Researcher: The target is a putative signal transduction protein with CBS domains, from Archaeoglobaceae.

Target sequence: MPVTLRVRDIMNKDVTKVFEDESVHEATKKMVEKGVKCAVVVNNKGEPVGVITEGTVTRKVLLACKDPREVKVKDIMSKPIITIKADATLKEASEAFLKYDVKQLYVEEDGKIVGFLTEHRILKAINEVILTLLSI

Starting minibinder: SKLIDFFLFLAQNTGSPRKAKGFYELIEEAKVKRVKQAKLIPRLQKTVAKGEDNGDEDEVKSLLQTFINIISLAEAFQAHFEDVVNN

Predicted structure:
């Protein structure tokens, strides 16, 4: 019998974090340097408080004609963070993607963000499962 | 498929009309969904090959829903089988 895959088995553990009090310019610079389009926003205690994306910056800073050096991340970040438990199944993750209409889910374990899961990553995992189970 | 054939065998060999009806209902649902299931692998492979951020969002959602439906059907078969064995 195939082992039941959990979100923790397929997630990307390299979570990019930015501070809520830093400027959008500095946060975006870090995102570009890391090659990511989304980051978790943390407070001074390291606790996750929101999400910032390229889309958020485009809508709330660029289209609003604001100087990104003068806008703080906390002023535009999205809340709450859409999460899924690390021990969730691929079915539960699929349901979450459809329910929340998000491009990625952050993975939570014991109150901490431990990874993230993209639509591409879950489809790749589903493909591997289907090839194993339904090819019989 | 061999799985549908196995459940058909169980339906034909249960001594209870109620339990047989449950299996036949699940089999009919599986037949309707089989065309979607047969197309799933090439559709998944095509979308995965496009990489991050290049997929058709409507196709992504359809693939996720199809996967959910397949797993839900498998769960229903398992639950009914356990009911037949234990009752």
């Amino acid at each position: 019998m195939p082992v039941t895959l959990r979100v923790r088995d397929i997630m990307n553990k390299d979570v990019t974090k930015v501070f809520e009090d830093e400027s959008v310019h500095e946060a975006t610079k870090k995102m570009v340097e890391k090659g990511v389009k989304c980051a978790v926003v943390v407070n001074n205690k390291g606790e996750p408080v929101g999400v910032i994306t390229e889309g958020t910056v485009t809508r709330k800073v660029l289209l609003a004609c604001k100087d990104p050096r003068e806008v703080k991340v906390k002023d535009i970040m999205s809340k709450p963070i859409i999460t899924i438990k690390a021990d969730a199944t691929l079915k539960e993750a699929s349901e979450a993607f459809l329910k929340y209409d998000v491009k990625q889910l952050y993975v939570e374990e014991d109150g901490k963000i431990v990874g993230f899961l993209t639509e591409h990553r879950i489809l790749k995992a589903i493909n591997e499962v289907i090839l194993t189970l339904l090819s019989i | 498929s061999k799985l549908i054939d196995f459940f058909l065998f169980l339906a034909q060999n249960t001594g209870s009309p109620r339990k047989a009806k449950g299996f036949y209902e699940l089999i009919e649902e599986a037949k309707v969904k089989r065309v979607k299931q047969a197309k799933l692998i090439p559709r998944l492979q095509k979308t995965v090959a496009k990489g991050e951020d290049n997929g058709d969002e409507d196709e992504v959602k359809s693939l996720l829903q199809t996967f959910i439906n397949i797993i839900s059907l498998a769960e229903a078969f398992q639950a009914h089988f356990e009911d037949v064995v234990n009752n």

All structures and binding effects here come from computation, not measurement.

The first candidate combines Leu44Glu and Ile70Thr. Binder Leu44, in helix 2, rests against target Leu123, Ile126 and Asn127, while Ile70, in helix 3, has no consistent contact. What happens?

Modeller: Predicted binding is much weaker, and the starting design remains the incumbent. The candidate cannot be placed reliably on the target. Putting a charge against hydrophobic side chains is the likely cause, though the two substitutions are not separated.

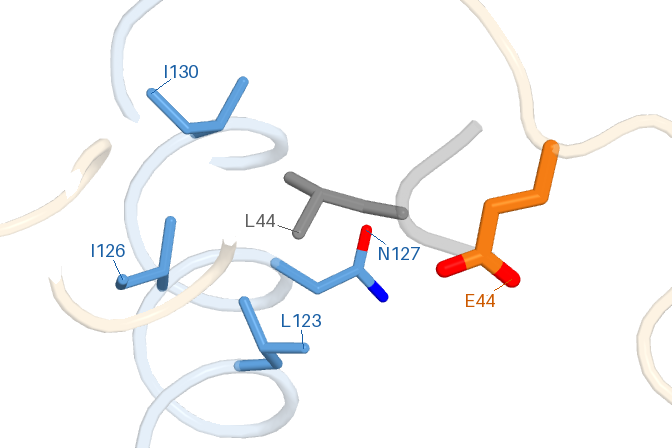
Leu44Glu overlaid on the earlier pose, with the old side chain gray, the new one orange, and target Leu123, Ile126, Asn127 and Ile130 blue. Only one of the repeated predictions is pictured each time, with dashes for its possible hydrogen bonds; only those that persist from model to model count as bonds in the text.

Researcher: What about Lys2Pro, in helix 1, where the lysine makes no lasting contact with the target?

Modeller: Predicted binding is essentially unchanged, so the incumbent stays. Proline makes no lasting contact either, and its tendency to break helices probably matters little so near the chain's start.

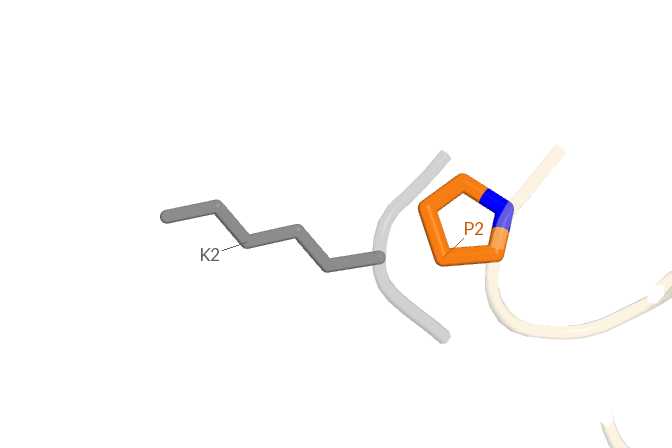
Lys2Pro, with no target residue near enough to draw.

Researcher: Next come Ile41Val and Ile71Met together. Binder Ile41, in helix 2, touches target Ile130 and Leu131, and Ile71, in helix 3, lies against target Lys91.

Modeller: The pair gives much stronger predicted binding, and this candidate becomes the incumbent. Both new residues keep the same partners. Elsewhere, binder Arg34 now touches target Leu134 and hydrogen-bonds to its backbone, while binder Gln37 replaces Leu40 against target Ile130. The smaller valine may let helix 2 settle differently, but neither substitution can be credited alone.

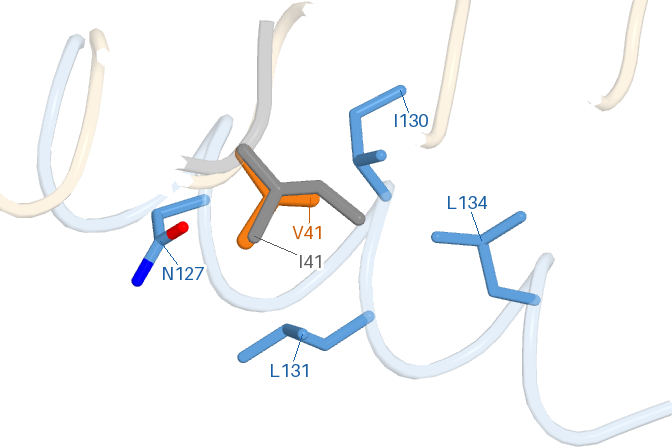
Ile41Val beside target Asn127, Ile130, Leu131 and Leu134.

Researcher: And Ser1Trp with Val48Gln? Binder Ser1 grazes target Ile136. Val48, in helix 2, sits against target Leu123 and Lys124 and makes a backbone hydrogen bond to His120.

Modeller: Binding is predicted to be far weaker, with no dependable placement on the target. A polar amide probably fits poorly against target Leu123, although the tryptophan may contribute.

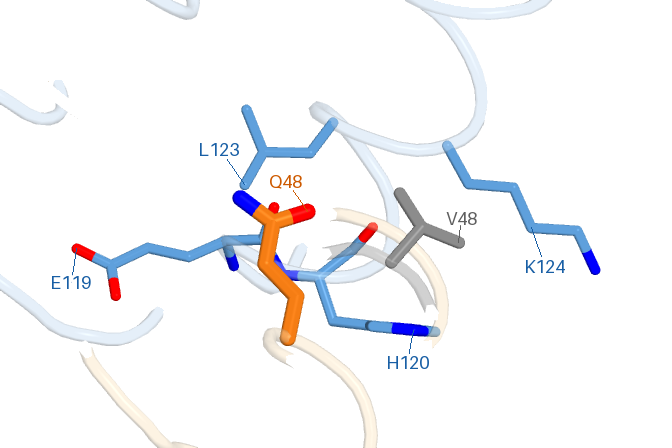
Val48Gln overlaid on the earlier pose, with target Glu119, His120, Leu123 and Lys124.

Researcher: Binder Asp53, in the loop between helices 2 and 3, forms a salt bridge with target Lys37. How does Asp53Trp fare?

Modeller: It greatly weakens predicted binding. Tryptophan leans on target Lys103 and Thr118, but the salt bridge goes, as do the recently gained contacts of binder Arg34 and Gln37. Bulk seems a poor replacement for charge on this polar patch.

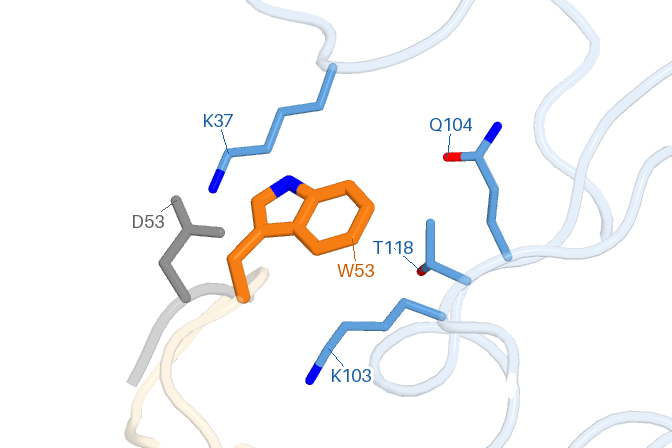
Asp53Trp with target Lys37, Lys103, Gln104 and Thr118.

Researcher: Consider Ile68Val with Glu75Arg, both in helix 3. Ile68 contacts target Lys91, Ser94 and Glu95, and Glu75 lies against that lysine in a salt bridge.

Modeller: Predicted binding is much weaker. Valine no longer reaches target Lys91, and arginine puts a positive charge beside it. Binder Arg34 and Gln37 again lose contacts. Repulsion and reduced packing could both be responsible.

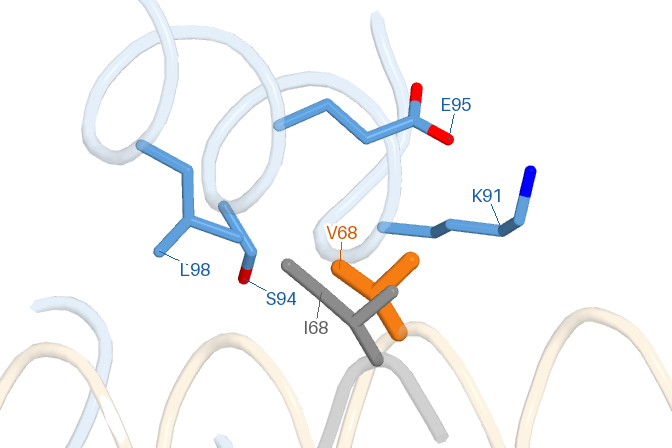
Ile68Val with target Lys91, Ser94, Glu95 and Leu98.

Researcher: What does Gln65Thr do? This helix 3 glutamine rests on target Leu98.

Modeller: Predicted binding stays about level, and the substitution is not kept. Threonine only brushes that leucine, which suggests the contact contributes little.

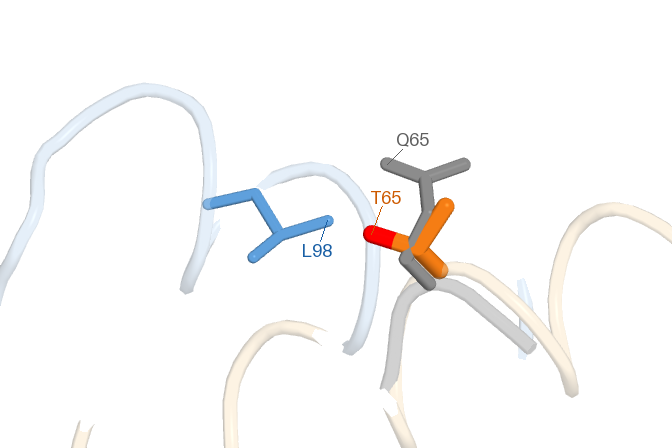
Gln65Thr beside target Leu98.

Researcher: How about Ile68Asp alone, replacing the isoleucine that meets target Lys91, Ser94 and Glu95?

Modeller: The prediction is far weaker binding, and no trustworthy bound arrangement emerges. Aspartate might seem a partner for the lysine, but it removes nonpolar surface and may be repelled by target Glu95.

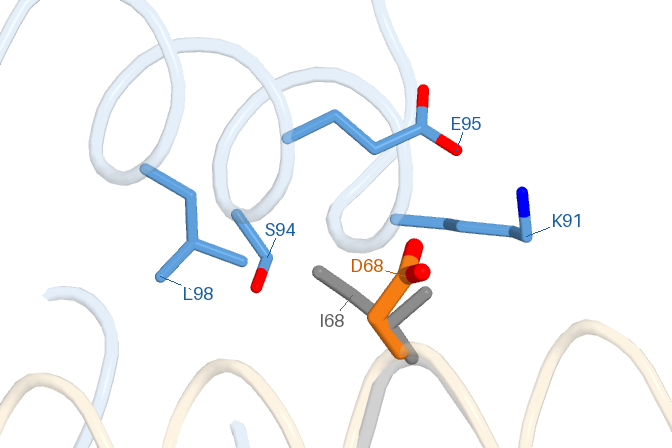
Ile68Asp with target Lys91, Ser94, Glu95 and Leu98.

Researcher: Another candidate pairs Ala38Trp with Phe67Val. Ala38, in helix 2, touches target Leu134, and Phe67, in helix 3, nestles against target Leu90, Ile126 and Ile130.

Modeller: Together they make predicted binding much weaker. Tryptophan finds no stable contact, valine keeps only target Ile126, and binder Arg34 and Gln37 lose contacts too. Valine is probably too small to span this hydrophobic patch, though its effect is not isolated.

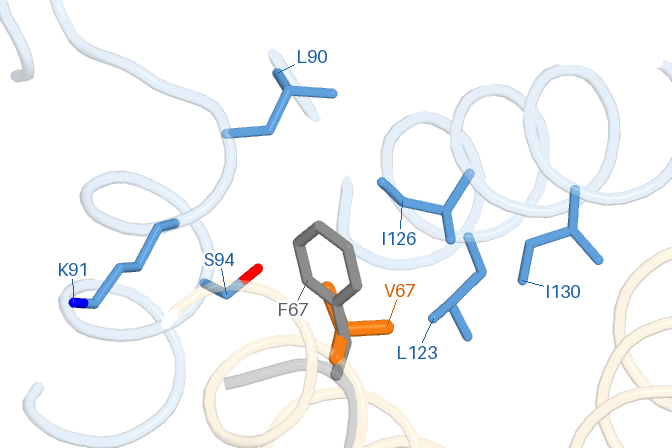
Phe67Val with target Leu90, Lys91, Ser94, Leu123, Ile126 and Ile130.

Researcher: Binder Gln37, in helix 2, lies across target Ile130 and Leu134. What follows from Gln37Arg?

Modeller: Much weaker predicted binding. Arginine keeps target Leu134 but misses Ile130, and binder Ala38 loses its hold on that leucine. A longer, charged side chain may fit badly in this nonpolar spot.

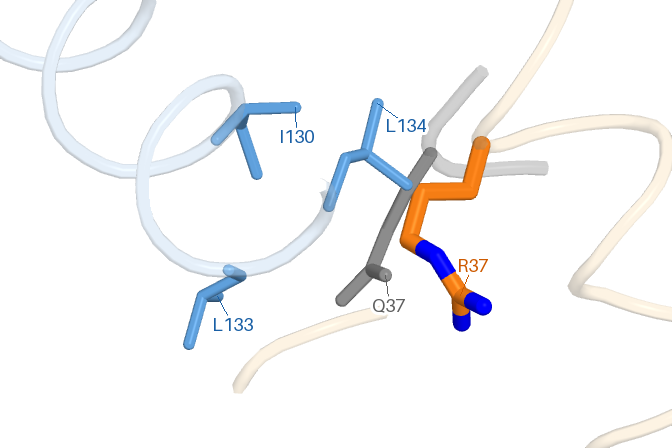
Gln37Arg with target Ile130, Leu133 and Leu134.

Researcher: Now take Asp53Met with Ile68Tyr. The aspartate pairs with target Lys37, and the isoleucine touches target Lys91, Ser94 and Glu95.

Modeller: This candidate is predicted to bind far more weakly. Methionine merely grazes target Lys37, tyrosine retains target Lys91 and Glu95 but not Ser94, and binder Arg34 and Gln37 shed contacts. New interactions from binder Lys61 and Leu64 apparently cannot compensate. Either substitution could be at fault.

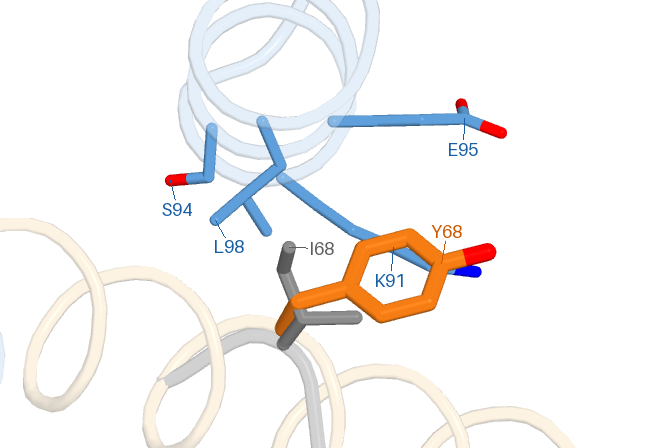
Ile68Tyr with target Lys91, Ser94, Glu95 and Leu98.

Researcher: And Gln37Phe, at the glutamine that contacts target Ile130 and Leu134?

Modeller: Predicted binding is weaker, though the drop is smaller than with arginine. The ring only skims target Leu134, and binder Ala38 again loses its contact. Since charged and hydrophobic replacements both fall short, size and shape may matter more here than polarity.

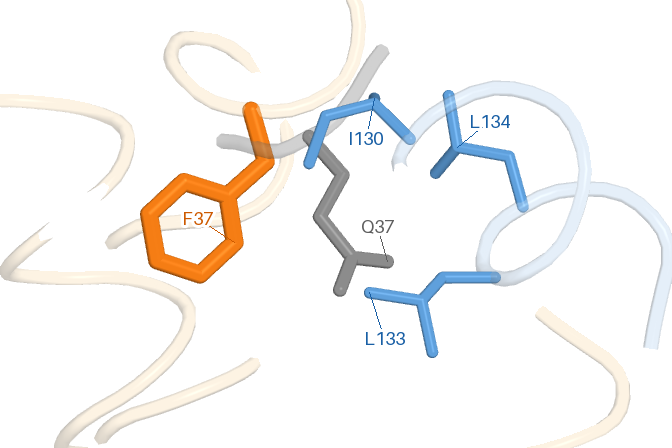
Gln37Phe with target Ile130, Leu133 and Leu134.

Researcher: Binder Leu64, in helix 3, sits among target Ser94, Phe97, Leu98 and Leu123. What about Leu64Tyr?

Modeller: There is little change in predicted binding, so leucine stays. Tyrosine keeps those partners and adds target Glu119 and Ile122. However, binder Leu44 leaves target Leu123, and binder Glu52 loses its hydrogen bond to target Thr118. The gains and losses may cancel.

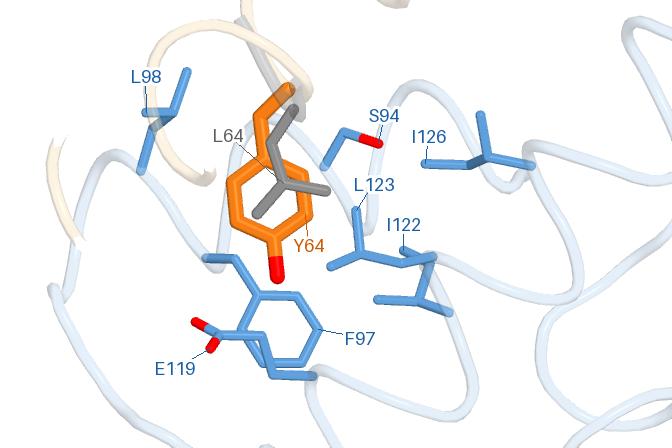
Leu64Tyr among target Ser94, Phe97, Leu98, Glu119, Ile122 and Leu123.

Researcher: How does Gln45Thr compare? This helix 2 glutamine lightly touches target Asn127 and Leu131.

Modeller: Predicted binding comes out much weaker. Threonine hydrogen-bonds to target Asn127, while binder Gln37 and Ala38 lose contacts and binder Lys2 and Leu40 gain them. Threonine's branched side chain may disturb the helix, but the contacts do not clearly explain so large an effect.

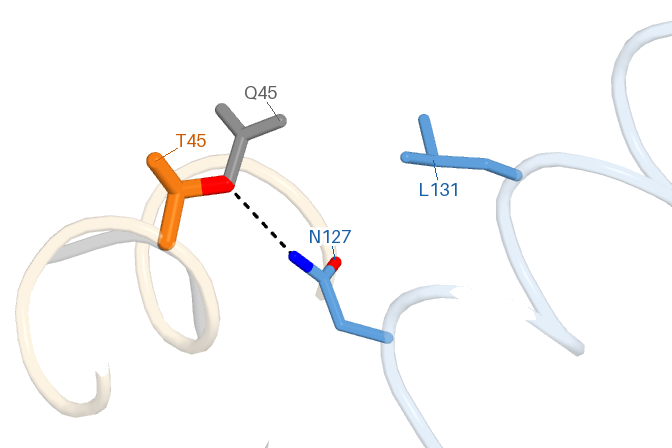
Gln45Thr beside target Asn127 and Leu131.

Researcher: What of Ile68Arg, at the isoleucine facing target Lys91, Ser94 and Glu95?

Modeller: It leaves predicted binding far weaker. Arginine touches target Lys91 and Glu95 but loses Ser94, as tyrosine does. Across these variants, isoleucine's nonpolar shape seems best suited to reaching all of those partners.

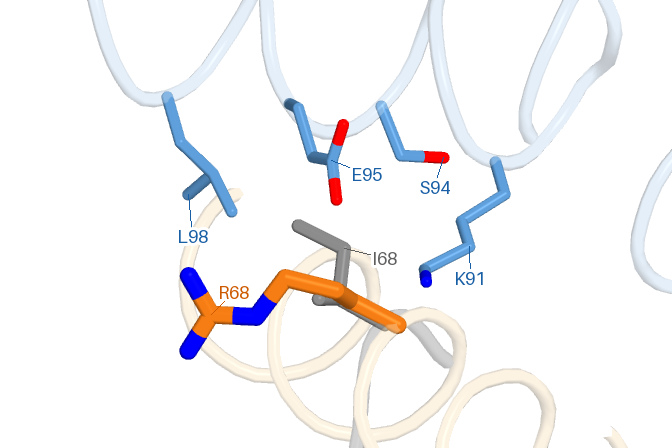
Ile68Arg with target Lys91, Ser94, Glu95 and Leu98.

Researcher: And Asp53Tyr, replacing the loop's salt bridge partner for target Lys37?

Modeller: Weaker binding is predicted. Tyrosine hydrogen-bonds to target Gln104, but the bridge disappears and binder Arg34, Gln37 and Ala38 lose packing. Every replacement tried here removes the negative charge, a plausible shared cost.

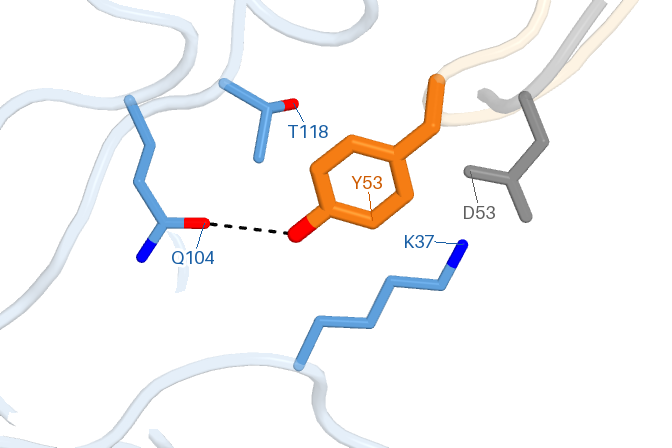
Asp53Tyr with target Lys37, Gln104 and Thr118.

Researcher: In the same loop, binder Gly55 has no regular contact with the target. What does Gly55Leu do?

Modeller: Predicted binding is stronger, making this candidate the incumbent. Leucine settles against target Glu119 and His120, and binder Glu57 is no longer close to the similarly charged target Asp101. Added packing and reduced repulsion may both help.

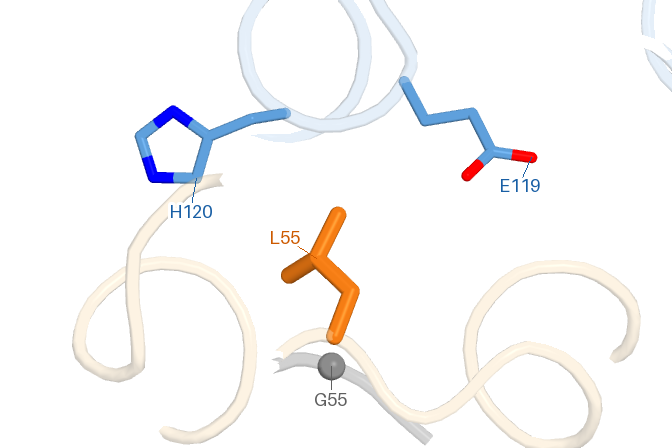
Gly55Leu beside target Glu119 and His120.

Researcher: Which design is best overall?

Modeller: The one carrying Ile41Val, Gly55Leu and Ile71Met. Its predicted binding is much stronger than the starting design's, and its interface is modelled with confidence.

Final sequence: SKLIDFFLFLAQNTGSPRKAKGFYELIEEAKVKRVKQAKLVPRLQKTVAKGEDNLDEDEVKSLLQTFINIMSLAEAFQAHFEDVVNN

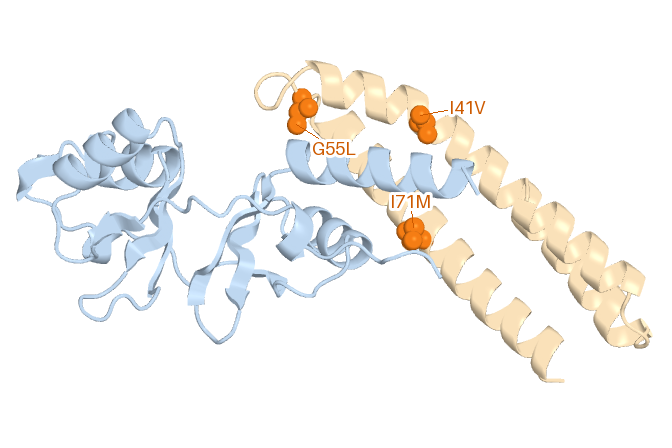
The final complex, with the target pale blue, the binder pale orange, and side chains that differ from the start as orange spheres.

Researcher: What does this target want from a binder?

Modeller: The predictions favor nonpolar side chains from helices 2 and 3 covering the target's helical surface, around Leu90, Leu98, Leu123, Ile126 and Ile130. On the binder, that means aliphatic residues at 44 and 48, a large ring at 67, isoleucine at 68, and valine at 41 together with methionine at 71. Of these, only position 68 is examined by single substitutions. Position 64 accepts leucine or tyrosine, and leucine at 55 extends the packing into the loop.

At the edges, they favor binder Arg34 and Gln37 against target Leu134, and an acid at 75 facing target Lys91. Aspartate is preferred at 53, although its salt bridge is not among the final model's contacts. The predictions argue against putting charged or polar groups into the hydrophobic positions, shrinking binder Phe67, enlarging Gln37, placing threonine at 45, or removing those acids, even when the replacement makes a new contact of its own.